# Designing a minibinder for histidyl-tRNA synthetase

The target is a bacterial histidyl-tRNA synthetase, possibly a single domain of it.

Target sequence: MKYQLLTKEQFEELHIEFANFLASQQIDKKQWEEIKMNNPEAAQEEMNIFSDLIWEKVLDKTSYIEHYSEKDLNLFKCNAEHMERILVKVEKENFNFLNKEDFNWFMDHTNDKSVSFLRGKKPYASEKNTEIFDLIQKGGIISKGTLFEAIIKIL

Starting binder sequence: NSSEYSDYFGEESLKKWVILPDGEESEPGEEMSEEEADELVAFAKLLFGRPAPATIWLEEELQ

A model of the two together, with the target as the first chain:
């Protein structure tokens, strides 16, 4: 496998998509039940292939990742050849990006001396989608990029 | 490298990055329809649970 197997809960949420995947191979529901019963290794291989296809589709569409911690806000833009990053820090006593009031203060005080931004770019060390997958595994959250683009406009 | 995964998020990790000056243009994003973007975010919620509260709060304010 290239990525990881989907959870049971994820397969249940994607049951229509999995049925379409099987139908593309001319496997209907009855044949699938027979494969699961009579050849569990082949059934596992179908689930592995589907899981990698789902990950690949999600990662191909992923243009932005956000990572939230108490002290650091990291915003990533996933370009074709390199990743862009904005690291945001707020040097205030007890400031916490995971607190709504503190986050709203940040959005209203982006020019305050306690707020710092550092921008970087880095070419992908390996395949683009593998690096995006690694960010997600480390707690990165797929986003529409609204926050990244809003902050870029003020830098 | 799983042994250094925390280095992706702290200030120390920026040593591995080329620092960009303020005002430099970001590369144009990929074109994506509102429906495609909503589908991606819905699927991301499926994989990783709800988005972080800050992401939800910002989207509410920009609408």
């Amino acid at each position: 496998m290239k990525y990881q197997l989907l959870t049971k809960e994820q397969f249940e949420e994607l049951h229509i998509e999995f049925a379409n995947f099987l139908a593309s191979q001319q496997i209907d529901k009855k044949q699938w039940e027979e494969i699961k019963m009579n050849n569990p290794e082949a059934a596992q291989e179908e689930m592995n292939i589907f899981s990698d296809l789902i990950w690949e589709k999600v990662l191909d569409k992923t243009s932005y990742i956000e990572h939230y911690s108490e002290k650091d806000l990291n915003l990533f833009k996933c370009n074709a050849e390199h990743m862009e990053r904005i690291l945001v820090k707020v040097e205030k006593e007890n400031f916490n990006f995971l607190n709504k009031e503190d986050f709203n203060w940040f959005m209203d005080h982006t020019n305050d001396k306690s707020v710092s931004f550092l921008r970087g770019k880095k070419p992908y060390a390996s395949e683009k989608n593998t690096e995006i997958f690694d960010l997600i595994q480390k707690g990165g959250i797929i986003s529409k990029g609204t926050l990244f683009e809003a902050i870029i406009k003020i830098l | 490298n799983s042994s250094e995964y925390s280095d992706y998020f702290g200030e120390e990790s920026l040593k591995k990055w080329v620092i960009l000056p303020d005002g430099e243009e970001s590369e144009p994003g990929e074109e994506m329809s509102e429906e495609e973007a909503d589908e991606l975010v819905a699927f991301a919620k499926l994989l990783f649970g709800r988005p972080a509260p800050a992401t939800i709060w910002l989207e509410e304010e920009l609408q």

All structures and binding effects described here are predicted by computation, and none has been measured.

## Helix 4 and the long loop

Variant 1 makes the binder mutations Ala54→Leu and Leu62→Gln, and its predicted interface is about as stable as that of the starting design. Ala54, in helix 4, rests against target Phe103. Leucine keeps this contact and also reaches target Tyr68, while neither side chain at position 62 engages the target. The extra bulk seems to fit without helping, and the starting design is retained.

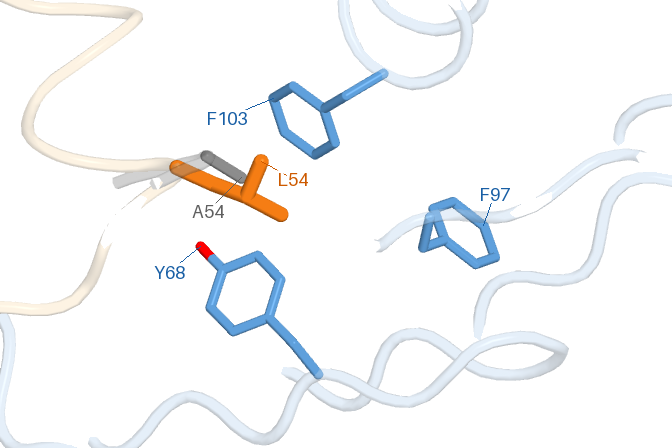
Ala54→Leu beside target Tyr68, Phe97 and Phe103, with the old side chain in gray, the new one in orange and target residues in blue. In every panel, a dashed line is a polar contact in that particular model; some don't hold up in repeat predictions, and the text doesn't count them.

In variant 2, Leu20→Met and Asp22→Glu are predicted to be neutral for binding, so neither is kept. Both lie in the binder's long loop. Like leucine, methionine lies along target Arg119, Gly120 and Lys121 and pairs its backbone with Arg119, and it also reaches target Glu84. Glu22 gives up a faint contact with target Leu155. One flexible nonpolar side chain apparently substitutes for another at position 20.

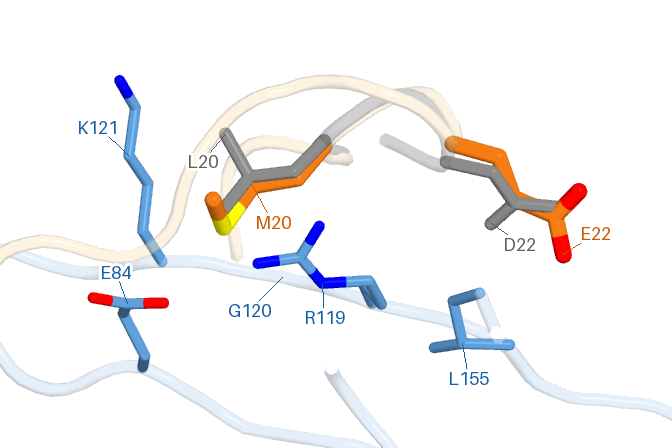
Leu20→Met and Asp22→Glu with target Glu84, Arg119, Gly120, Lys121 and Leu155.

Following Glu27→Leu and Trp57→Phe in variant 3, the modelled complex shows essentially unchanged binding, and the starting design stands. Loop residue 27 shifts its packing from target Asn79 to His82, but its hydrogen bonds to target Lys77 and Glu84 survive because they use its backbone. In helix 4, the smaller ring of Phe57 still covers target Asn99, Lys100 and Phe103.

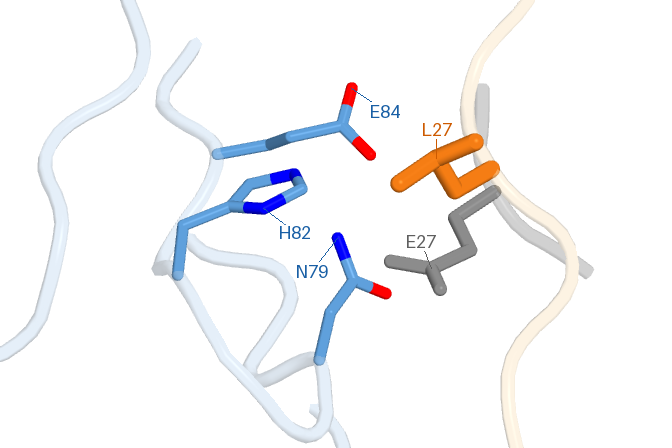
Glu27→Leu with target Asn79, His82 and Glu84.

The predicted effect of Asp7→Glu and Thr55→Asp, in variant 4, is an improvement. Position 7, in helix 1, has no lasting target contact in either form. Thr55 only grazes target Tyr68, whereas Asp55 sits against target Ser143 and Lys144 and hydrogen-bonds to the Lys144 backbone. Binder Glu39 gains a salt bridge to target Lys61, although binder Glu34 and Asp38 lose theirs to Lys144. A short acid anchored beside a lysine is the likelier source of the gain, but the mutations are not tested separately. This variant becomes the best design so far.

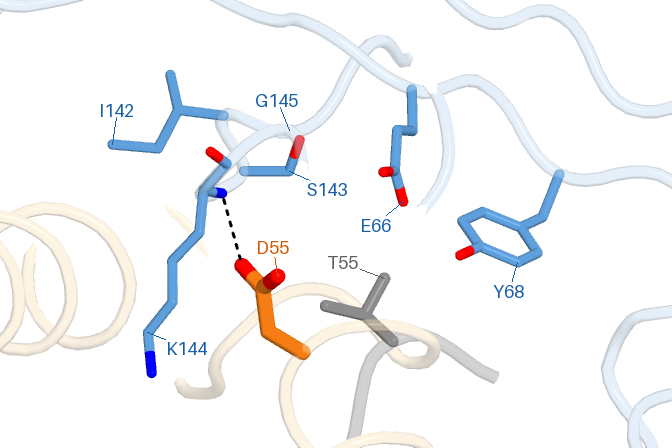
Thr55→Asp with target Glu66, Tyr68 and Ile142 through Gly145.

## Helix 3 and the flanking contacts

With Leu40→His and Ala44→Ser, the modelled interface of variant 5 is less stable than that of the best design so far, and both are dropped. In helix 3, Leu40 and Ala44 both lean on target Ile142. Histidine leaves it for target Val58, Lys61 and Thr62, hydrogen-bonding to the latter two, while serine stays and brings a hydroxyl to a nonpolar surface. The new hydrogen bonds probably fail to repay the lost hydrophobic packing.

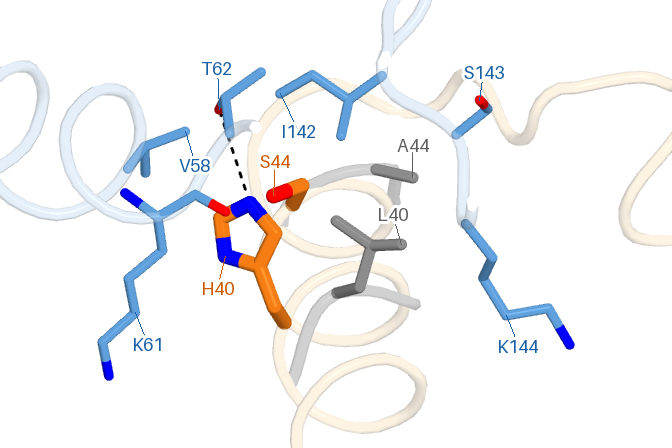
Leu40→His and Ala44→Ser with target Val58, Lys61, Thr62, Ile142, Ser143 and Lys144.

In variant 6, Glu4→Arg and Pro28→Gln are computed to be detrimental and are discarded. Glu4 in helix 1 brushes target Lys138, and Pro28 in the loop brushes target Lys77. Neither replacement holds a contact, and binder Tyr5 loses its hydrogen bond to target Asp72. Arginine may be repelled by Lys138, though removing proline could also loosen the loop.

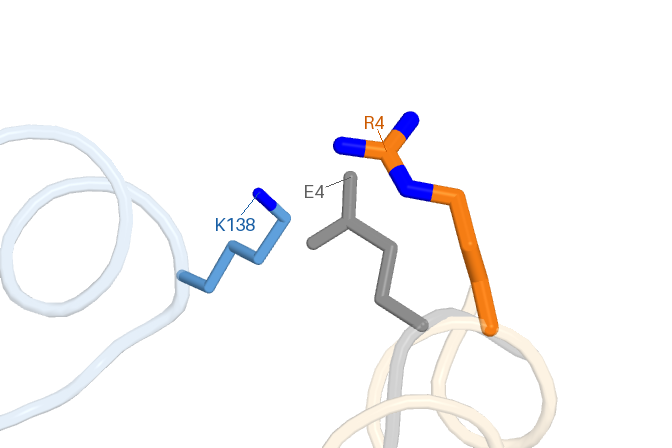
Glu4→Arg with target Lys138.

Following Leu20→Gln and Glu59→Trp, variant 7 shows impaired binding in the prediction and is set aside. Gln20 keeps the contacts of leucine, though with a more polar side chain. In helix 4, Trp59 trades a salt bridge with target Lys144 for packing on target Ile141 and a hydrogen bond to the Ile142 backbone. Either the polarity at 20 or the missing charge at 59 could be responsible.

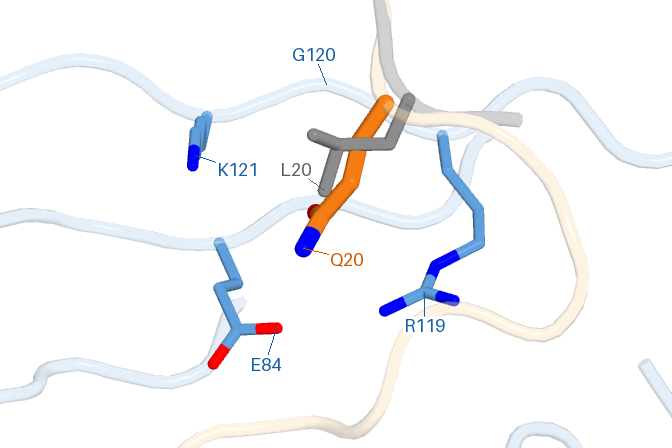
Leu20→Gln with target Glu84, Arg119, Gly120 and Lys121.

Judged against the best design so far, Ala44→Thr and Glu59→Gln in variant 8 reduce predicted binding, so they are not adopted. Branched, polar threonine makes only glancing contact with target Ile141 and Ile142, where alanine packed against Ile142. Neutral Gln59 cannot form the salt bridge to target Lys144. With variants 5 and 7, this suggests preferences for alanine at 44 and an acid at 59, although neither is isolated.

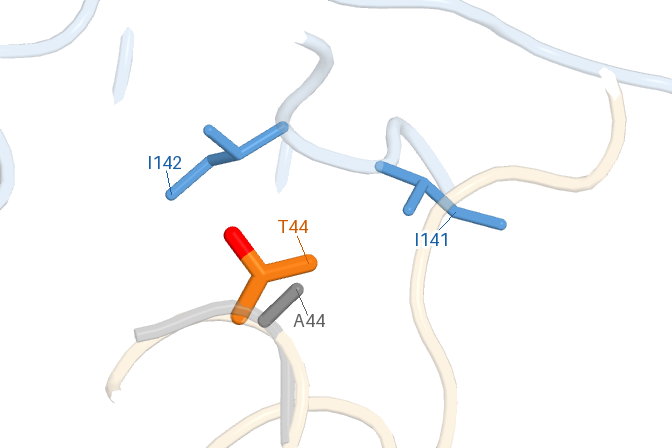
Ala44→Thr with target Ile141 and Ile142.

## The loops and their neighbours

After Asp22→Pro and Pro51→Glu, the interface of variant 9 is predicted to be more stable. Asp22 lay against target Leu155, whereas Pro22 makes a backbone hydrogen bond to target Arg119. Glu51, in the loop before helix 4, lightly touches target Ile141, which proline did not. Binder Asp38 regains its salt bridge to target Lys144 as binder Glu39 loses its own to Lys61. Proline may hold the long loop in a useful shape, but the credit cannot be divided. This is now the best design so far.

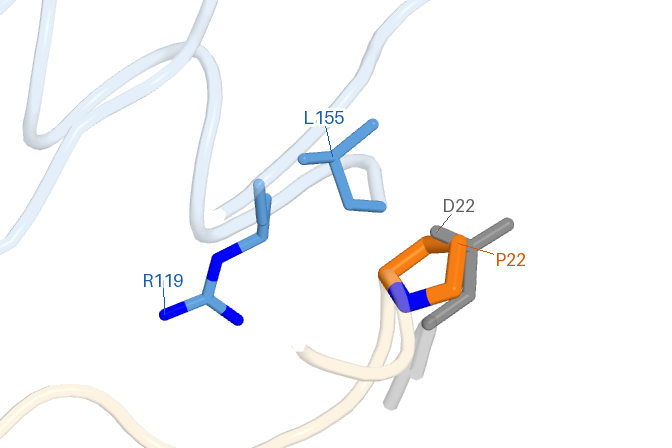
Asp22→Pro with target Arg119 and Leu155.

Variant 10 introduces Gly29→Ala and Met32→Gln, which are expected to be neutral for binding and are not carried forward. Gly29 skims target Lys77, and alanine adds only faint contacts with target Tyr64 and Glu149. Gln32 replaces packing against target Lys61 with a hydrogen bond to its backbone, apparently an even exchange in this loop.

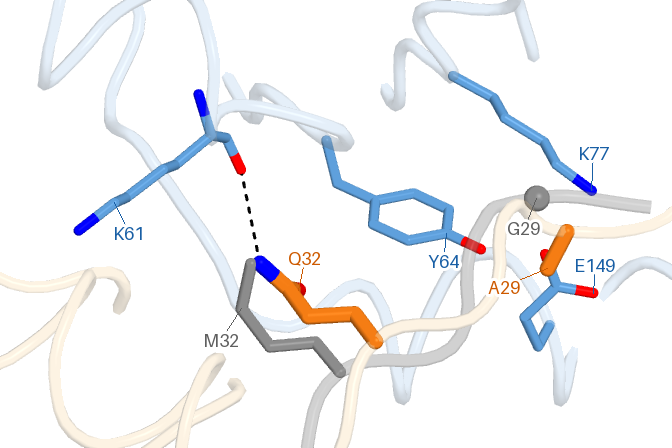
Gly29→Ala and Met32→Gln with target Lys61, Tyr64, Lys77 and Glu149.

With Tyr5→Thr and Glu51→Tyr, the complex of variant 11 shows weaker predicted binding, and variant 9 stays in place. Tyr5, in helix 1, packs against target His67 and hydrogen-bonds to target Asp72. Threonine also has a hydroxyl but seems too short, retaining only a trace of the His67 contact. Tyr51 gives up a charge and engages target Ile141 no better than glutamate does.

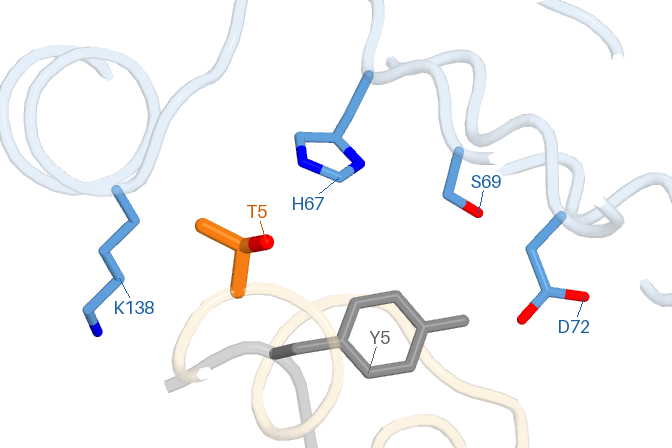
Tyr5→Thr with target His67, Ser69, Asp72 and Lys138.

## Nonpolar side chains along the interface

The computed effect of Leu46→Phe and Glu61→Asp in variant 12 is neutral, so both are left behind. In helix 3, Phe46 extends the contact with target Glu13 to Gln10 and Leu14. In helix 4, Asp61 exchanges a light touch on target Asn104 for a salt bridge to target Lys100. Losses elsewhere, including binder Ala54 against target Leu147, may offset these additions.

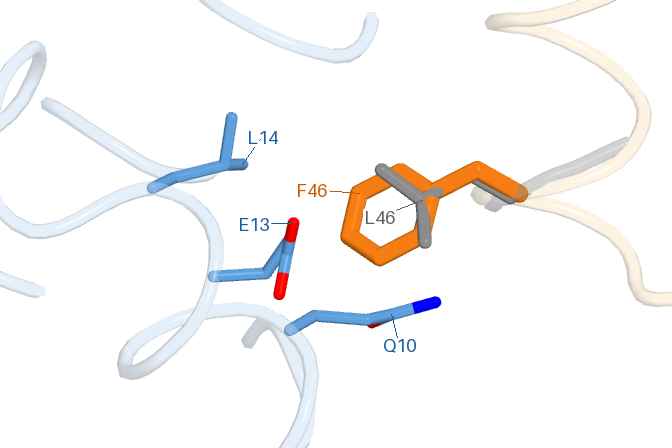
Leu46→Phe with target Gln10, Glu13 and Leu14.

Variant 13 carries Val18→Ala and Leu58→Val, and its modelled interface is less stable. Loop residue 18 keeps its backbone pairing with target Lys121. Leu58, however, reaches from helix 4 into a largely nonpolar patch formed by target Phe103, Met107, Thr146 and Leu147, and the shorter valine loses all of it. That loss is the most plausible cause, and the variant is dropped.

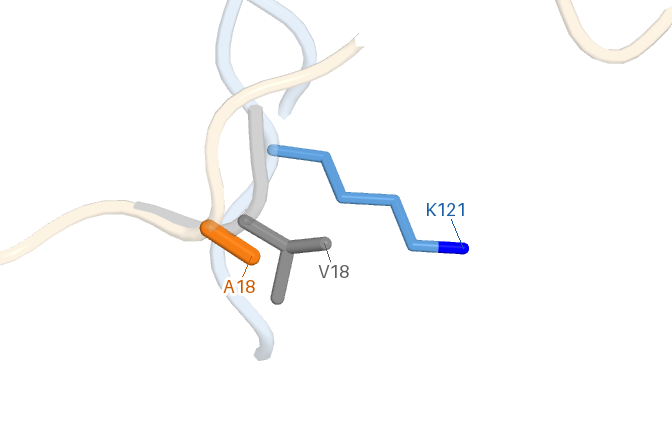
Val18→Ala with target Lys121.

In variant 14, Val18→Asp and Phe43→Tyr are neutral for predicted binding and are not kept. Asp18 preserves the backbone pairing with target Lys121 but adds no side-chain contact. In helix 3, Tyr43 still covers target Leu14 and Val58, though no longer Ile54, so the added hydroxyl appears tolerable.

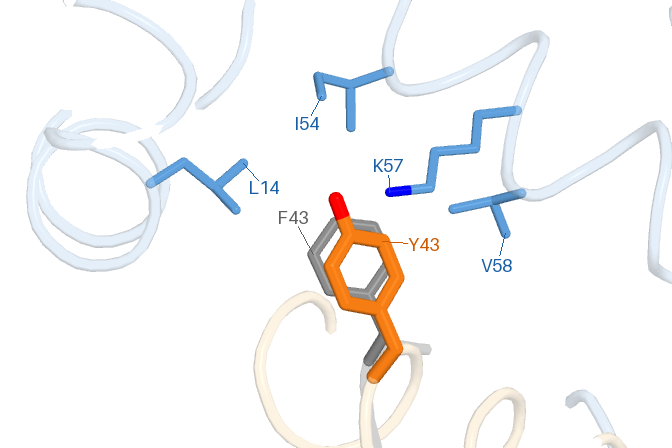
Phe43→Tyr with target Leu14, Ile54, Lys57 and Val58.

## The target's strands and the rim of the interface

Following Glu4→Gly and Pro22→Trp, variant 15 is predicted to bind less well and is discarded. Glycine removes the acid near target Lys138 and may destabilize helix 1. Trp22 lies on target Phe117 and Leu155 but lacks the backbone hydrogen bond that proline makes to target Arg119. Loop shape may matter more here than added hydrophobic surface.

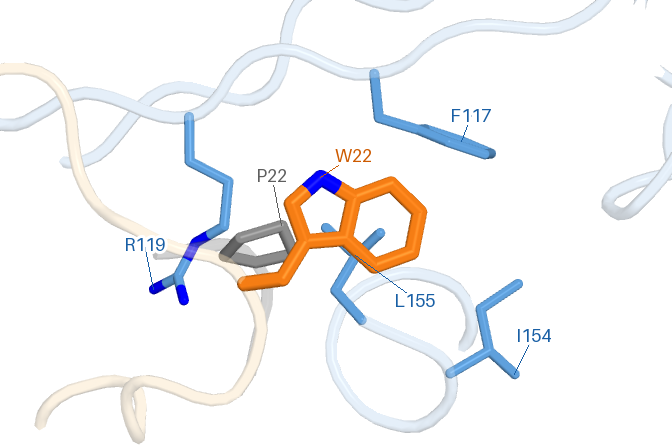
Pro22→Trp with target Phe117, Arg119, Ile154 and Leu155.

The effect of Leu14→Tyr and Pro21→Arg in variant 16 is a reduction in computed binding, so variant 9 remains the best design so far. In helix 2, Tyr14 keeps the packing on target Arg85, Leu87 and Leu118, reaches Arg119, and hydrogen-bonds to the backbones of both leucines. These gains do not explain the outcome. Arg21, like proline, only grazes target Arg119 but brings a like charge, and binder Pro22 loses its hydrogen bond there, so a disturbed loop is one possibility.

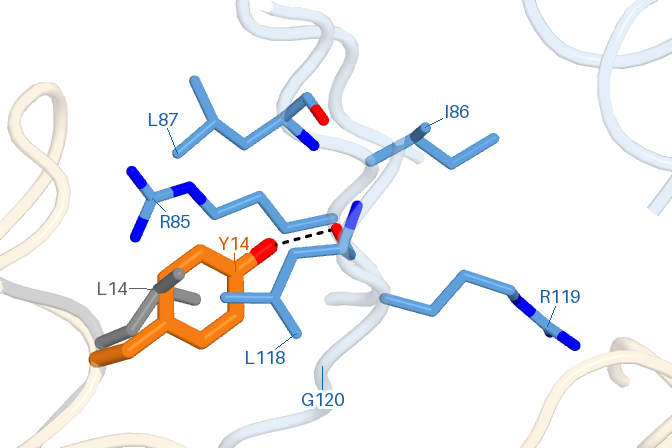
Leu14→Tyr with target Arg85, Ile86, Leu87, Leu118, Arg119 and Gly120.

After Val41→Thr and Glu51→Phe, the predicted interface of variant 17 is far less stable, and neither mutation is kept. Val41, in helix 3, packs against target Ser143 and Lys144, whereas the similarly shaped but polar threonine scarcely meets Lys144. Phe51 only brushes target Ile141, and neighbouring binder Arg50 loses its hydrogen bond to the target Gly140 backbone. As in variant 11, an aromatic ring at 51 gains no packing, and the loss at 41 may compound the cost.

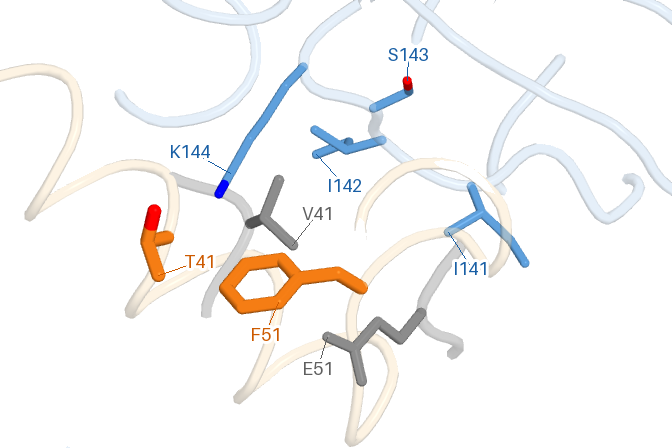
Val41→Thr and Glu51→Phe with target Ile141, Ile142, Ser143 and Lys144.

In variant 18, Glu4→Asp and Val18→Glu are predicted to be beneficial, and both are kept. Glu4 was only marginally in contact with target Lys138, but the shorter Asp4 packs against it and forms a salt bridge. Glu18 retains the backbone pairing with target Lys121 and adds packing that valine, alanine and aspartate lack here, probably through its greater reach. Binder Tyr8 also gains a hydrogen bond to target Asp134, while binder Tyr5 leaves target His67. Either mutation, or both, may supply the gain.

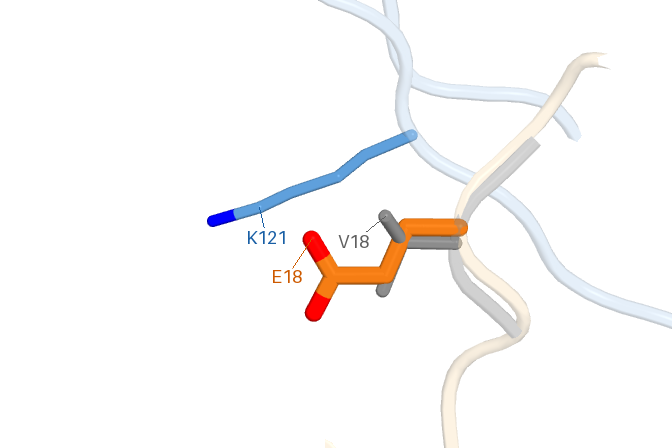
Val18→Glu with target Lys121.

## What the target wants from a binder

Variant 18 is the best design overall, with a confidently modelled interface and far better predicted binding than the start. It carries Glu4→Asp, Asp7→Glu, Val18→Glu, Asp22→Pro, Pro51→Glu and Thr55→Asp.

Final binder sequence: NSSDYSEYFGEESLKKWEILPPGEESEPGEEMSEEEADELVAFAKLLFGREAPADIWLEEELQ

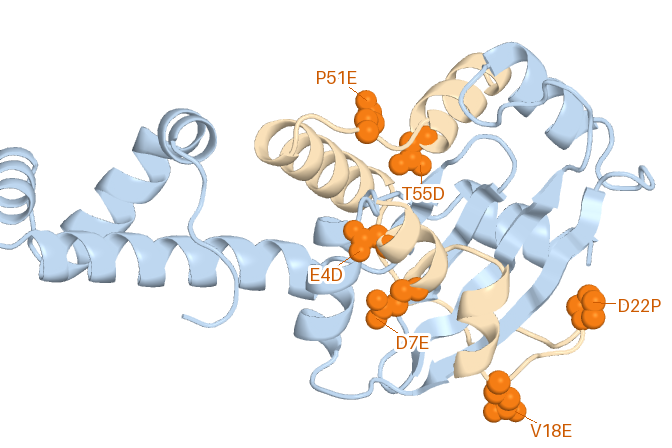
The final complex, with the target in pale blue, the binder in pale orange and side chains that differ from the start as orange spheres.

The predictions favor a nonpolar core bordered by acids, although paired mutations make each single preference an inference. Binder Phe9 and Trp17, never varied, cover the target's strands around Phe76 and Arg85, accompanied by Leu14 and by leucine or methionine at 20. The binder's long loop pairs its backbone with target Arg119 and Lys121 and fares best with prolines at 21 and 22. Around target Ile142 to Lys144, the models prefer binder Leu40, Val41 and Ala44. They also favor an aromatic ring at binder positions 43 and 57, the full length of Leu58 against target Phe103 and Leu147, and Tyr5 reaching target Asp72.

At the rim, the favored acids are binder Asp4 by target Lys138, Glu18 by Lys121, and Asp55 and Glu59 near Lys144, along with Glu51. The predictions argue against polar replacements at binder positions 40, 41 and 44, shorter side chains at 5 and 58, aromatic rings at 22 and 51, and removal of the acid at 4 or 59.